# Side-chain replacements in a minibinder against phosphopantetheine adenylyltransferase

The starting design is a 72-residue minibinder, modelled with its third strand paired against a strand of bacterial phosphopantetheine adenylyltransferase. All structures and binding changes described here come from computational prediction, and none has been measured.

Target sequence: MAVAVYPGSFDPVTNGHIDILERMSGVFDKIIVAVVHNVTKQALFTLDERVELIKESTKHLDNVEVEGFNGLLADFLKEKNVVVIIRGLRSITDFEYESHMSMMNKLLLPEVNTIFVMSDPQYIFVSSSGVKEAALLGGDVKRLVPAAVEKSLLEKYRAGKS

Starting design: DDDREIEIWEIEIDNDDDDDDDFIVIGAKLKSKGRYLQIWIKSNKKYAEENDGQLEKIKKLIEKILDNFDKN

Structure prediction before any mutation:
Amino acid sequence: MAVAVYPGSFDPVTNGHIDILERMSGVFDKIIVAVVHNVTKQALFTLDERVELIKESTKHLDNVEVEGFNGLLADFLKEKNVVVIIRGLRSITDFEYESHMSMMNKLLLPEVNTIFVMSDPQYIFVSSSGVKEAALLGGDVKRLVPAAVEKSLLEKYRAGKS
Amino acid sequence: DDDREIEIWEIEIDNDDDDDDDFIVIGAKLKSKGRYLQIWIKSNKKYAEENDGQLEKIKKLIEKILDNFDKN
């Protein structure tokens, strides 16, 4: 089966994201993890850092590529000649928001389909923002993120305090 | 023999406020070989009915995904 794109900010990547990639890696010949360049100053990790953390955390998947992009997802999809988007869902609220975004992408690229993949129940409450908040407050995130991400979170918050 | 379970469903959701907001969700769940996959695709109902073969294309995409997942 052809190529799919898994877009997101991944600031940082979580075990929920890795779970989705692991489930879908056998379905497609290749998955491109498309990391959105975010021009806001609220991102904890730079684009290069986010890309490298995903690469490190997906070494066990031989058909996953990681790439940053600017601008519209539809333009990136046209450039890569890809018409399948993968999105993970954790809740009903995610579905409503993600459904609106999927219909917007379909208006811009009519042949695109977004495949919503349900998260494993153990990751329903895991989000990048929740992980960052937990780590900032001294919580243990070891089971929520890949090891490289845990280390990088500690370095980010330790550097600001030491 | 009975390790493989597949469920495929189609649900129409009517918005009482506006018929143009009605949509169809086609979903699937596969359990096989100790692994599982649950997916779905949402389509606007009016768009799917007015464009030849759009709903069948979505159903075929889901079937392909399930087949590839089960093979690997």
């Amino acid at each position: 089966m052809a190529v799919a794109v898994y877009p997101g900010s991944f600031d940082p990547v979580t075990n929920g994201h890795i779970d989705i990639l692991e489930r879908m890696s056998g379905v497609f010949d290749k998955i491109i993890v498309a990391v959105v360049h975010n021009v806001t100053k609220q991102a904890l990790f730079t684009l290069d850092e986010r890309v490298e953390l995903i690469k490190e955390s997906t070494k066990h998947l031989d058909n996953v590529e990681v790439e940053g992009f600017n601008g519209l997802l539809a333009d990136f999809l046209k450039e890569k000649n890809v018409v399948v988007i993968i999105r993970g869902l954790r809740s009903i609220t995610d579905f409503e928001y993600e459904s609106h975004m999927s219909m917007m992408n379909k208006l811009l690229l009519p042949e695109v389909n977004t495949i919503f993949v349900m998260s494993d129940p153990q990751y329903i409450f895991v989000s990048s923002s929740g992980v960052k908040e937990a780590a900032l407050l001294g919580g243990d995130v070891k089971r929520l993120v890949p090891a490289a991400v845990e280390k990088s979170l500690l370095e980010k918050y330790r550097a600001g305090k030491s | 023999d009975d390790d493989r379970e597949i469920e495929i469903w189609e649900i129409e959701i009517d918005n009482d406020d506006d018929d143009d907001d009605d949509f169809i969700v086609i979903g699937a769940k596969l359990k096989s070989k100790g692994r599982y996959l649950q997916i779905w695709i949402k389509s606007n109902k009016k768009y799917a009915e007015e464009n030849d073969g759009q709903l069948e294309k979505i159903k075929k995409l889901i079937e392909k995904i399930l087949d590839n997942f089960d093979k690997n």

Binder Gln38 and Trp40 form backbone hydrogen bonds with target Met118 and Phe116. On one face of the binder strand, Ile39 and Ile41 meet target Ile115; on the other, Lys42 reaches target Ser99. The binder's second helix lies alongside, against target Met1, Arg23 and Val27. Each design is built on the incumbent, the best design so far, and compared with it.

## The paired strand and its surroundings

Ile39Asp + Asn68Gln + Asn72Asp greatly weakens predicted binding relative to the starting design, which remains the incumbent. Binder Ile39 ordinarily rests on target Ile115 and Val117, while the asparagines hydrogen-bond to the target backbone at Val27 and Gly26. The variant cannot be placed reliably. Burying a charge at position 39 is a plausible cause, although that replacement is not isolated.

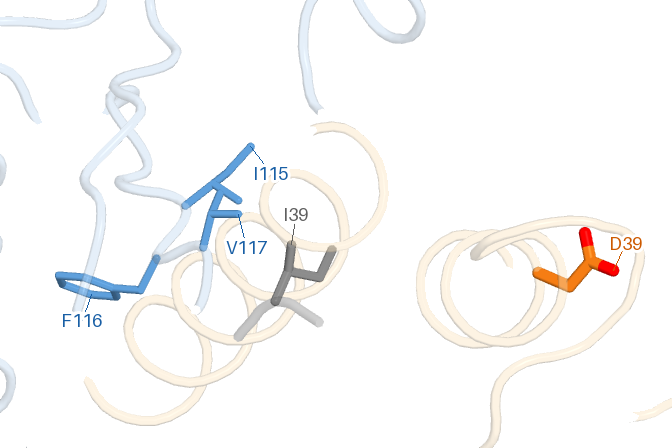
Ile39Asp is overlaid on the earlier pose near target Ile115, Phe116 and Val117, with the old side chain gray, the new one orange and target residues blue. Dashes in these pictures mark polar contacts in a single prediction; only those that persist from model to model count as bonds in the text.

In comparison to the incumbent, the binder carrying Gln38Asn + Asn68Phe + Asn72Val shows little change in predicted affinity and is not retained. Binder residue 38 keeps its backbone bond to target Met118. Phe68 trades a hydrogen bond for packing across target Arg23, Ser25, Gly26 and Val27, while Val72 loses steady contact. Gains and losses elsewhere on the interface may also offset one another.

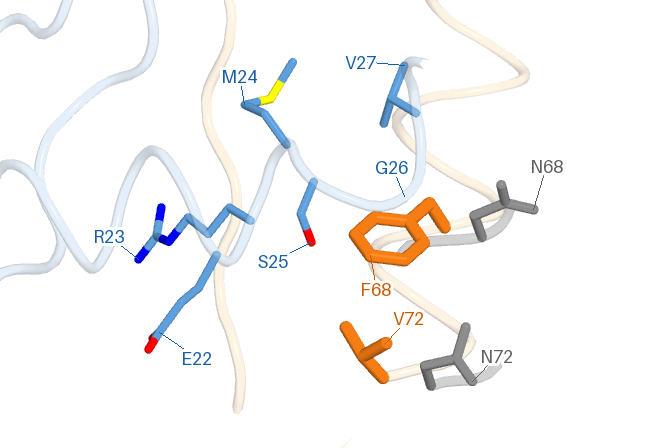
Asn68Phe + Asn72Val is shown near target Arg23, Gly26 and Val27, with the old binder overlaid on the new pose.

For binding to the target, Asn15Tyr is predicted to be inconsequential, and the incumbent stands. Neither side chain at this binder loop position makes steady contact with the target, so the added ring presumably has nothing to engage.

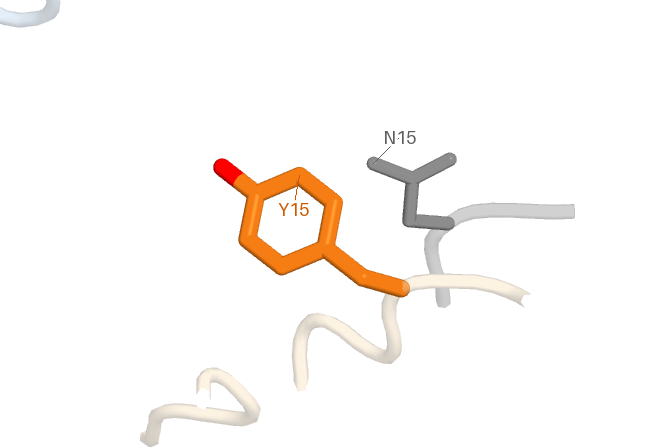
Asn15Tyr is shown with no target residue close enough to draw.

Asn44Trp improves predicted binding relative to the incumbent and is carried forward. Binder Asn44, on the third strand, only grazes target Met103, whereas tryptophan lies against Met103, Lys106 and Leu107. The broad indole probably helps by covering a largely nonpolar helical surface that asparagine can hardly reach. Binder Leu61 also gains contact with target Ile115.

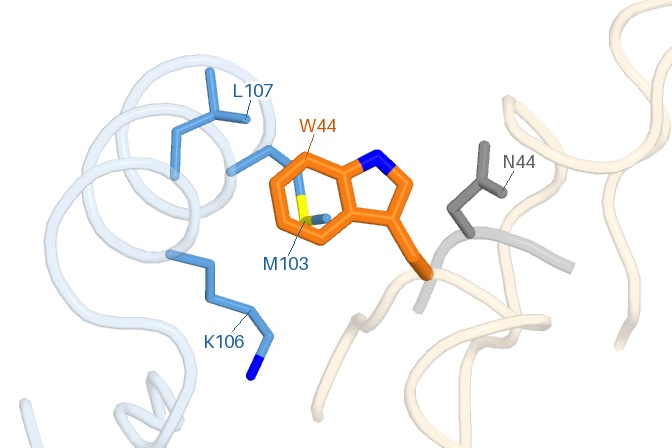
Asn44Trp is shown beside target Met103, Lys106 and Leu107.

## Where the strand meets the second helix

Compared with the incumbent, the binder carrying Leu37Trp shows a large loss of predicted affinity and is set aside. Binder Leu37, on the third strand, makes only marginal contact with target Arg23, Met24 and Val117, and the variant has no dependable pose. Light contact need not mean free space: tryptophan may crowd the interface or disturb the binder's own fold.

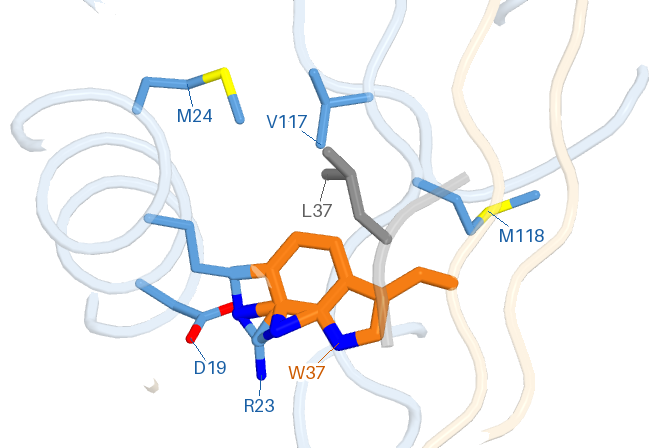
Leu37Trp is shown among target Asp19, Arg23, Met24, Val117 and Met118.

For target binding, Leu61Glu + Asn72Val is predicted to be very harmful, and neither replacement is kept. Leu61, on the binder's second helix, sits against target Met1 and Ile115; glutamate merely brushes Val84, Asn113 and Ile115. Binder Val72 still touches target Gly26 but loses the hydrogen bond. Since Asn72Val is tolerated in an earlier combination, the carboxylate in a nonpolar patch is the likelier cause.

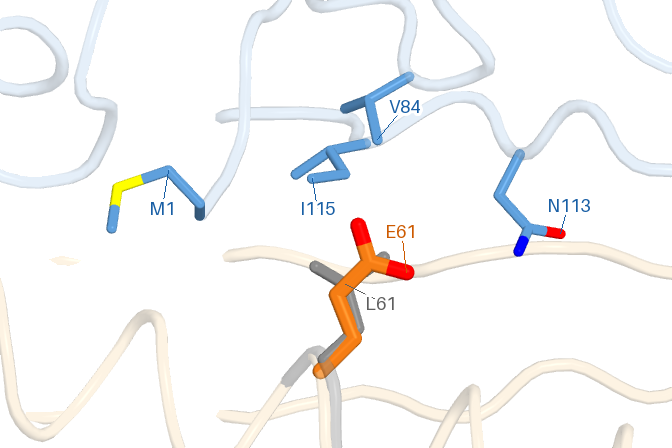
Leu61Glu is shown with target Met1, Val84, Asn113 and Ile115.

Ile39Met + Ile65Phe sharply weakens modelled binding, leaving the incumbent in place. Both binder isoleucines touch target Ile115, with Ile39 also meeting Val117 and helical Ile65 meeting Val27 and Phe28. No reliable arrangement emerges for the variant. Both replacements are hydrophobic, which suggests that shape matters here as well as polarity.

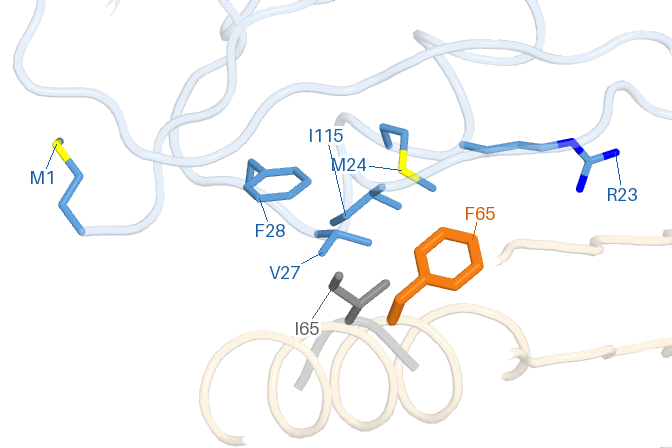
Ile65Phe is shown near target Met1, Val27, Phe28 and Ile115.

Against the incumbent, the binder carrying Leu37Met + Ile58Val shows a large loss of computed affinity and is dropped. Binder Leu37 lies at the fringe of target Arg23, Met24 and Val117, and Ile58, on the second helix, just reaches target Asn113. The variant's placement is uncertain, and these faint contacts do not explain so large an effect.

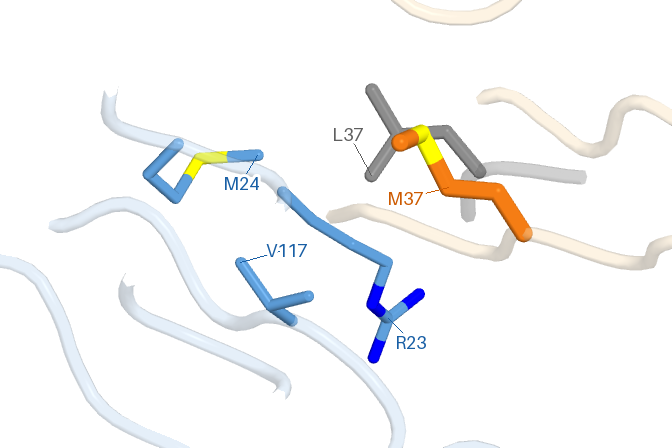
Leu37Met is shown beside target Arg23, Met24 and Val117.

## The flanks of the paired strand

For binding to the target, Lys42Ile + Asn72Gln is predicted to be beneficial, and this design becomes the incumbent. Binder Lys42 hydrogen-bonds to target Ser99 and touches Met103; isoleucine instead nestles among Phe95, Ser99 and Phe116. A branched hydrocarbon plausibly suits both the strand and these aromatic neighbours. At the binder's C terminus, Gln72 stays against target Gly26 and moves its hydrogen bond to the backbone of target Arg23. Either replacement, or both, could supply the gain.

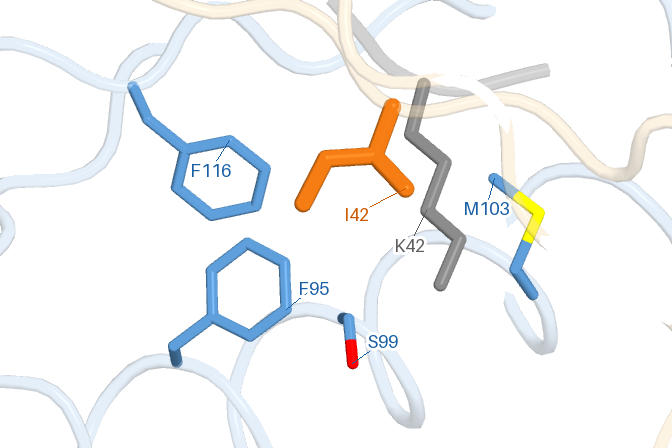
Lys42Ile is shown among target Phe95, Ser99, Met103 and Phe116.

Ile58Val leaves predicted binding essentially unchanged relative to the incumbent and is not adopted. Either side chain only skims target Asn113. This tolerance points to Leu37Met as the source of the earlier paired loss, although the incumbent has changed in between.

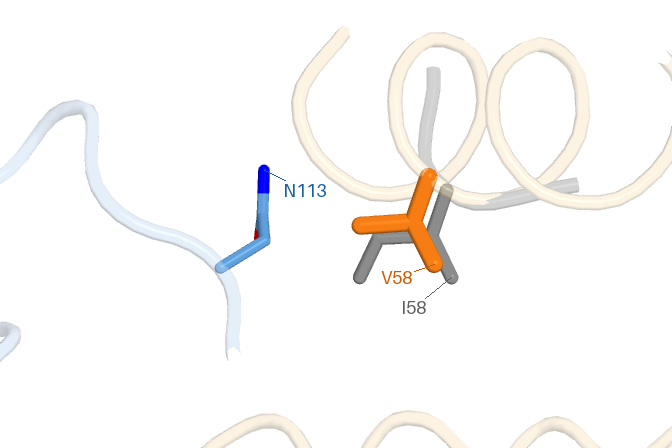
Ile58Val is shown next to target Asn113.

In comparison to the incumbent, the binder carrying Tyr47Met + Gln72Arg shows a loss of predicted affinity and is discarded. Position 47, on the binder's first helix, contacts target Lys106 with either side chain. Binder Arg72 remains against target Gly26 but lacks glutamine's bond to the backbone of target Arg23. That missing bond, or added positive charge near Arg23, may contribute, but an effect of Tyr47Met cannot be excluded.

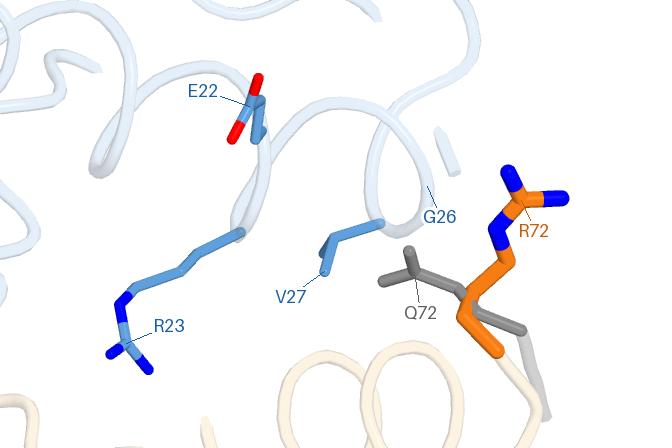
Gln72Arg is shown with target Glu22, Arg23, Gly26 and Val27.

For target binding, Gln38Met + Leu61Phe is computed to make little difference, so the incumbent stays. Binder residue 38 again preserves its pairing with target Met118, as expected of a backbone interaction. Phe61 keeps target Ile115 and exchanges Asn113 for Met1 and Val84, while binder Trp40 picks up target Phe95. Position 61 appears to accept a larger hydrophobe more readily than a charge.

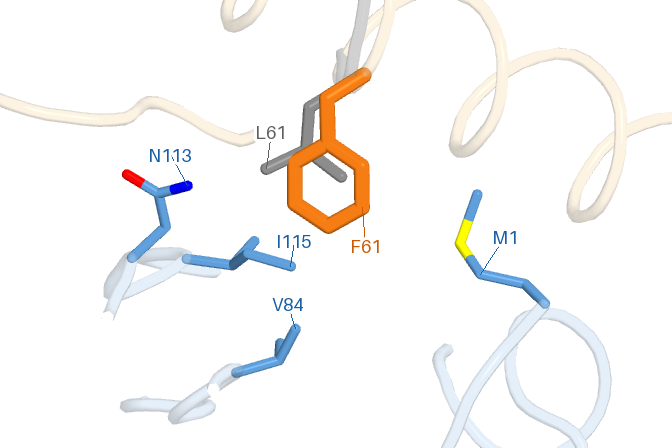
Leu61Phe is shown near target Met1, Val84, Asn113 and Ile115.

Phe23Trp + Trp40Ser + Tyr47Asp improves predicted binding relative to the incumbent, and all three replacements are carried forward. On the binder's second strand, Trp23 keeps phenylalanine's contact with target Met103 and adds Ser99. Ser40 gives up packing against target Leu89, Phe116 and Met118 but retains the backbone bond to Phe116. Asp47 no longer holds target Lys106, and binder Leu61 regains target Met1. The lost side-chain contacts are evidently dispensable in this combination, but the gain cannot be assigned to any single replacement.

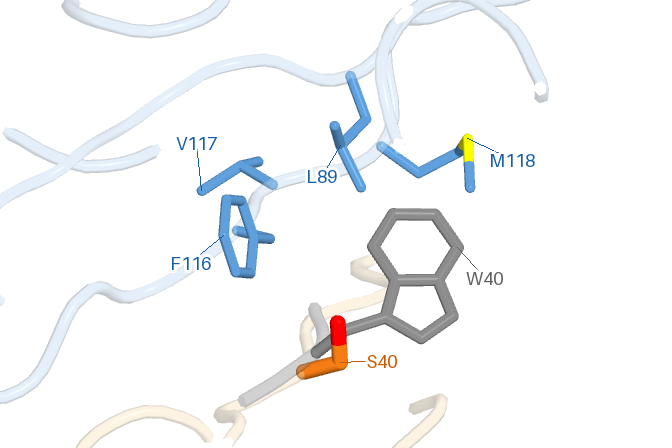
Trp40Ser is shown beside target Leu89, Phe116, Val117 and Met118.

## The two faces of the paired strand

Compared with the incumbent, the binder carrying Ile39Phe + Ile42Tyr + Ile65Val shows a large loss of modelled affinity and is not kept. Binder Phe39 still meets target Ile115 and Val117. Tyr42 retains target Phe95, Ser99 and Phe116 but loses Met103, and the shorter Val65 keeps target Val27 while losing Met1 and Ile115. Bulkier strand residues together with a smaller helix residue may spoil the close fit.

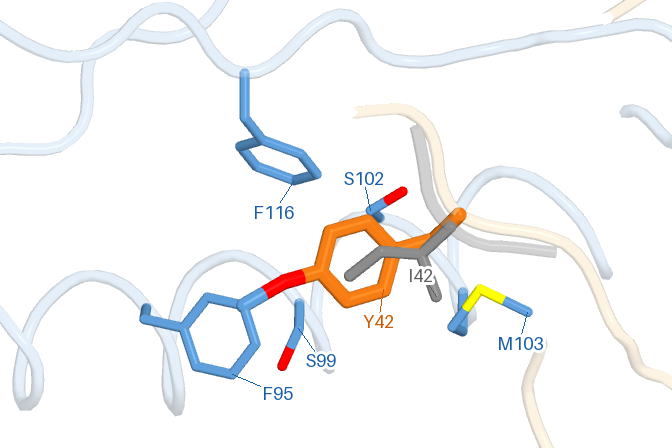
Ile42Tyr is shown among target Phe95, Ser99, Ser102, Met103 and Phe116.

For binding to the target, Asn15Tyr + Ile42Glu is predicted to be harmful, and the incumbent is retained. Binder residue 15 still has no steady contact. Glu42 hydrogen-bonds to target Ser99 and touches Phe116, but forfeits isoleucine's contacts with Phe95 and Met103. Because Asn15Tyr alone is neutral in an earlier design, glutamate is the probable cause. As with lysine, a bond to Ser99 seems a poor substitute for nonpolar packing.

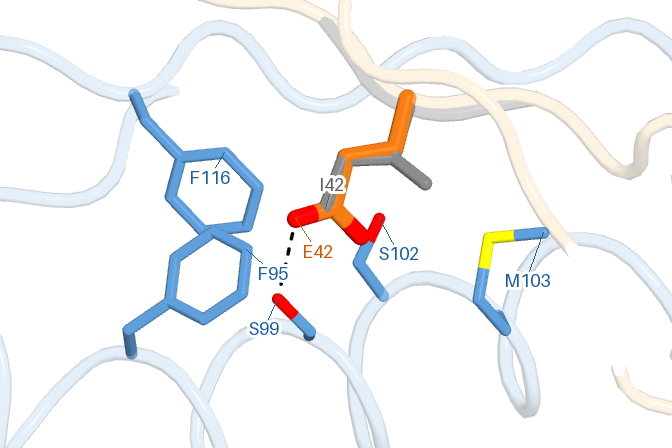
Ile42Glu is shown with target Phe95, Ser99, Ser102, Met103 and Phe116.

Asn15Tyr + Leu37Trp greatly weakens predicted binding relative to the incumbent and is set aside. Binder Leu37 lightly touches target Arg23, Met24 and Val117, and with tryptophan the complex again has no trustworthy pose. The result matches that of Leu37Trp alone, with no sign of compensation from the loop replacement.

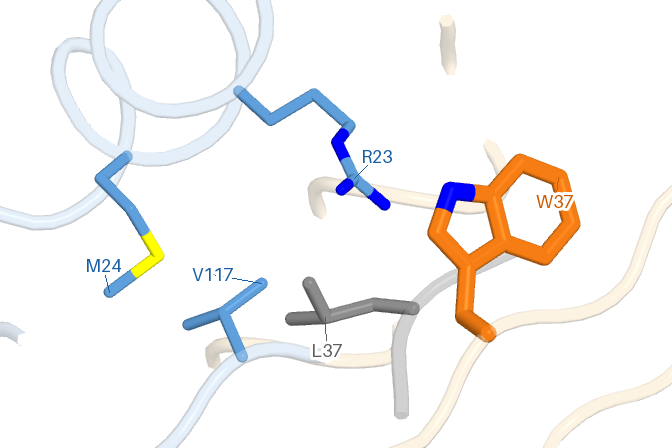
Leu37Trp is shown near target Arg23, Met24 and Val117.

Against the incumbent, the binder carrying Leu37Ile + Ile39Glu + Ile42Glu shows a severe loss of predicted affinity and is dropped. It cannot be positioned with confidence. In the incumbent's arrangement, carboxylates would occupy both faces of the strand, toward target Ile115 and Val117 on one and Phe95 and Phe116 on the other. The loss exceeds that of the previous Ile42Glu design, suggesting a further cost at binder position 37, 39 or both.

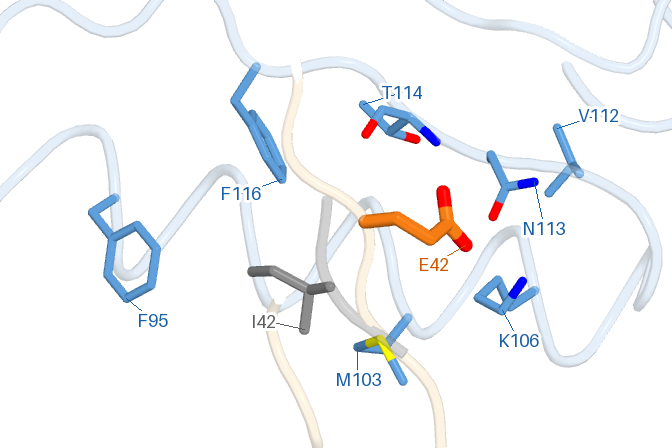
Ile42Glu is overlaid on the earlier pose near target Phe95, Met103, Lys106, Thr114 and Phe116.

For target binding, Ile39Phe + Phe69His is expected to be very harmful, and the incumbent stands. Binder Ile39 normally contacts target Ile115 and Val117, while Phe69, on the second helix, leans on target Arg23. The new contacts are unknown because the pose is unreliable. Ile39Phe also features in an earlier large loss, although the more polar histidine may contribute here.

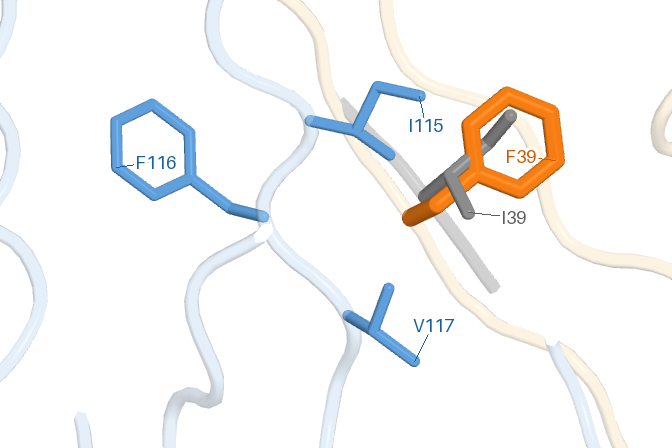
Ile39Phe is shown beside target Ile115, Phe116 and Val117.

Ile39Met + Phe69Leu sharply weakens computed binding relative to the incumbent and is not adopted. Binder Leu69 maintains contact with target Arg23, but Met39 only grazes target Ile115, Phe116 and Val117 in place of isoleucine's packing. Elsewhere, binder Ile13 loses target Phe95, Leu61 loses target Asn113, and Ile65 exchanges target Met1 for Met24. A flexible methionine may seat the strand less well than a β-branched isoleucine, though its effect is not isolated.

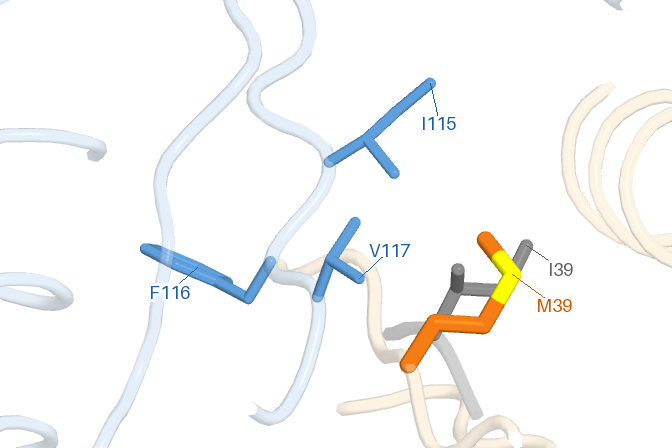
Ile39Met is shown with target Ile115, Phe116 and Val117.

## The interface as a whole

The best design carries Phe23Trp + Trp40Ser + Lys42Ile + Asn44Trp + Tyr47Asp + Asn72Gln. Its predicted binding is far better than that of the starting design, and its interface is modelled with confidence.

Final design: DDDREIEIWEIEIDNDDDDDDDWIVIGAKLKSKGRYLQISIISWKKDAEENDGQLEKIKKLIEKILDNFDKQ

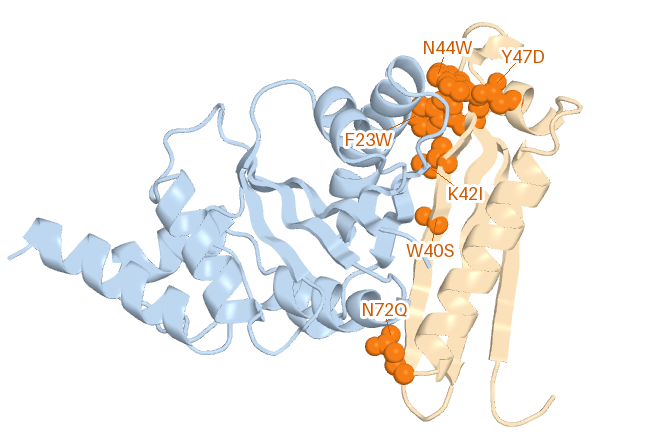
The final complex is shown with the target pale blue, the binder pale orange and side chains that differ from the start as orange spheres.

The predictions favor a binder strand paired through the backbone of positions 38 and 40 with target Met118 and Phe116. Side chains at these two positions can vary. Toward the target helix bearing Phe95, Ser99, Met103 and Leu107, they favor nonpolar coverage: tryptophan at binder position 44, which helps on its own, and isoleucine at 42 and tryptophan at 23, each introduced within a beneficial combination.

On the opposite face, the predictions favor keeping binder Leu37, Ile39 and Ile65, with leucine or phenylalanine at 61, around target Val27, Ile115 and Val117. Glutamine at binder position 72 offers a hydrogen bond to the target backbone at the rim. The changes to avoid are acidic residues at 39, 42 or 61 and even hydrophobic replacements at 37, 39 or 65. Every design altering one of those last three positions is predicted to bind far worse, although only Leu37Trp is tested alone.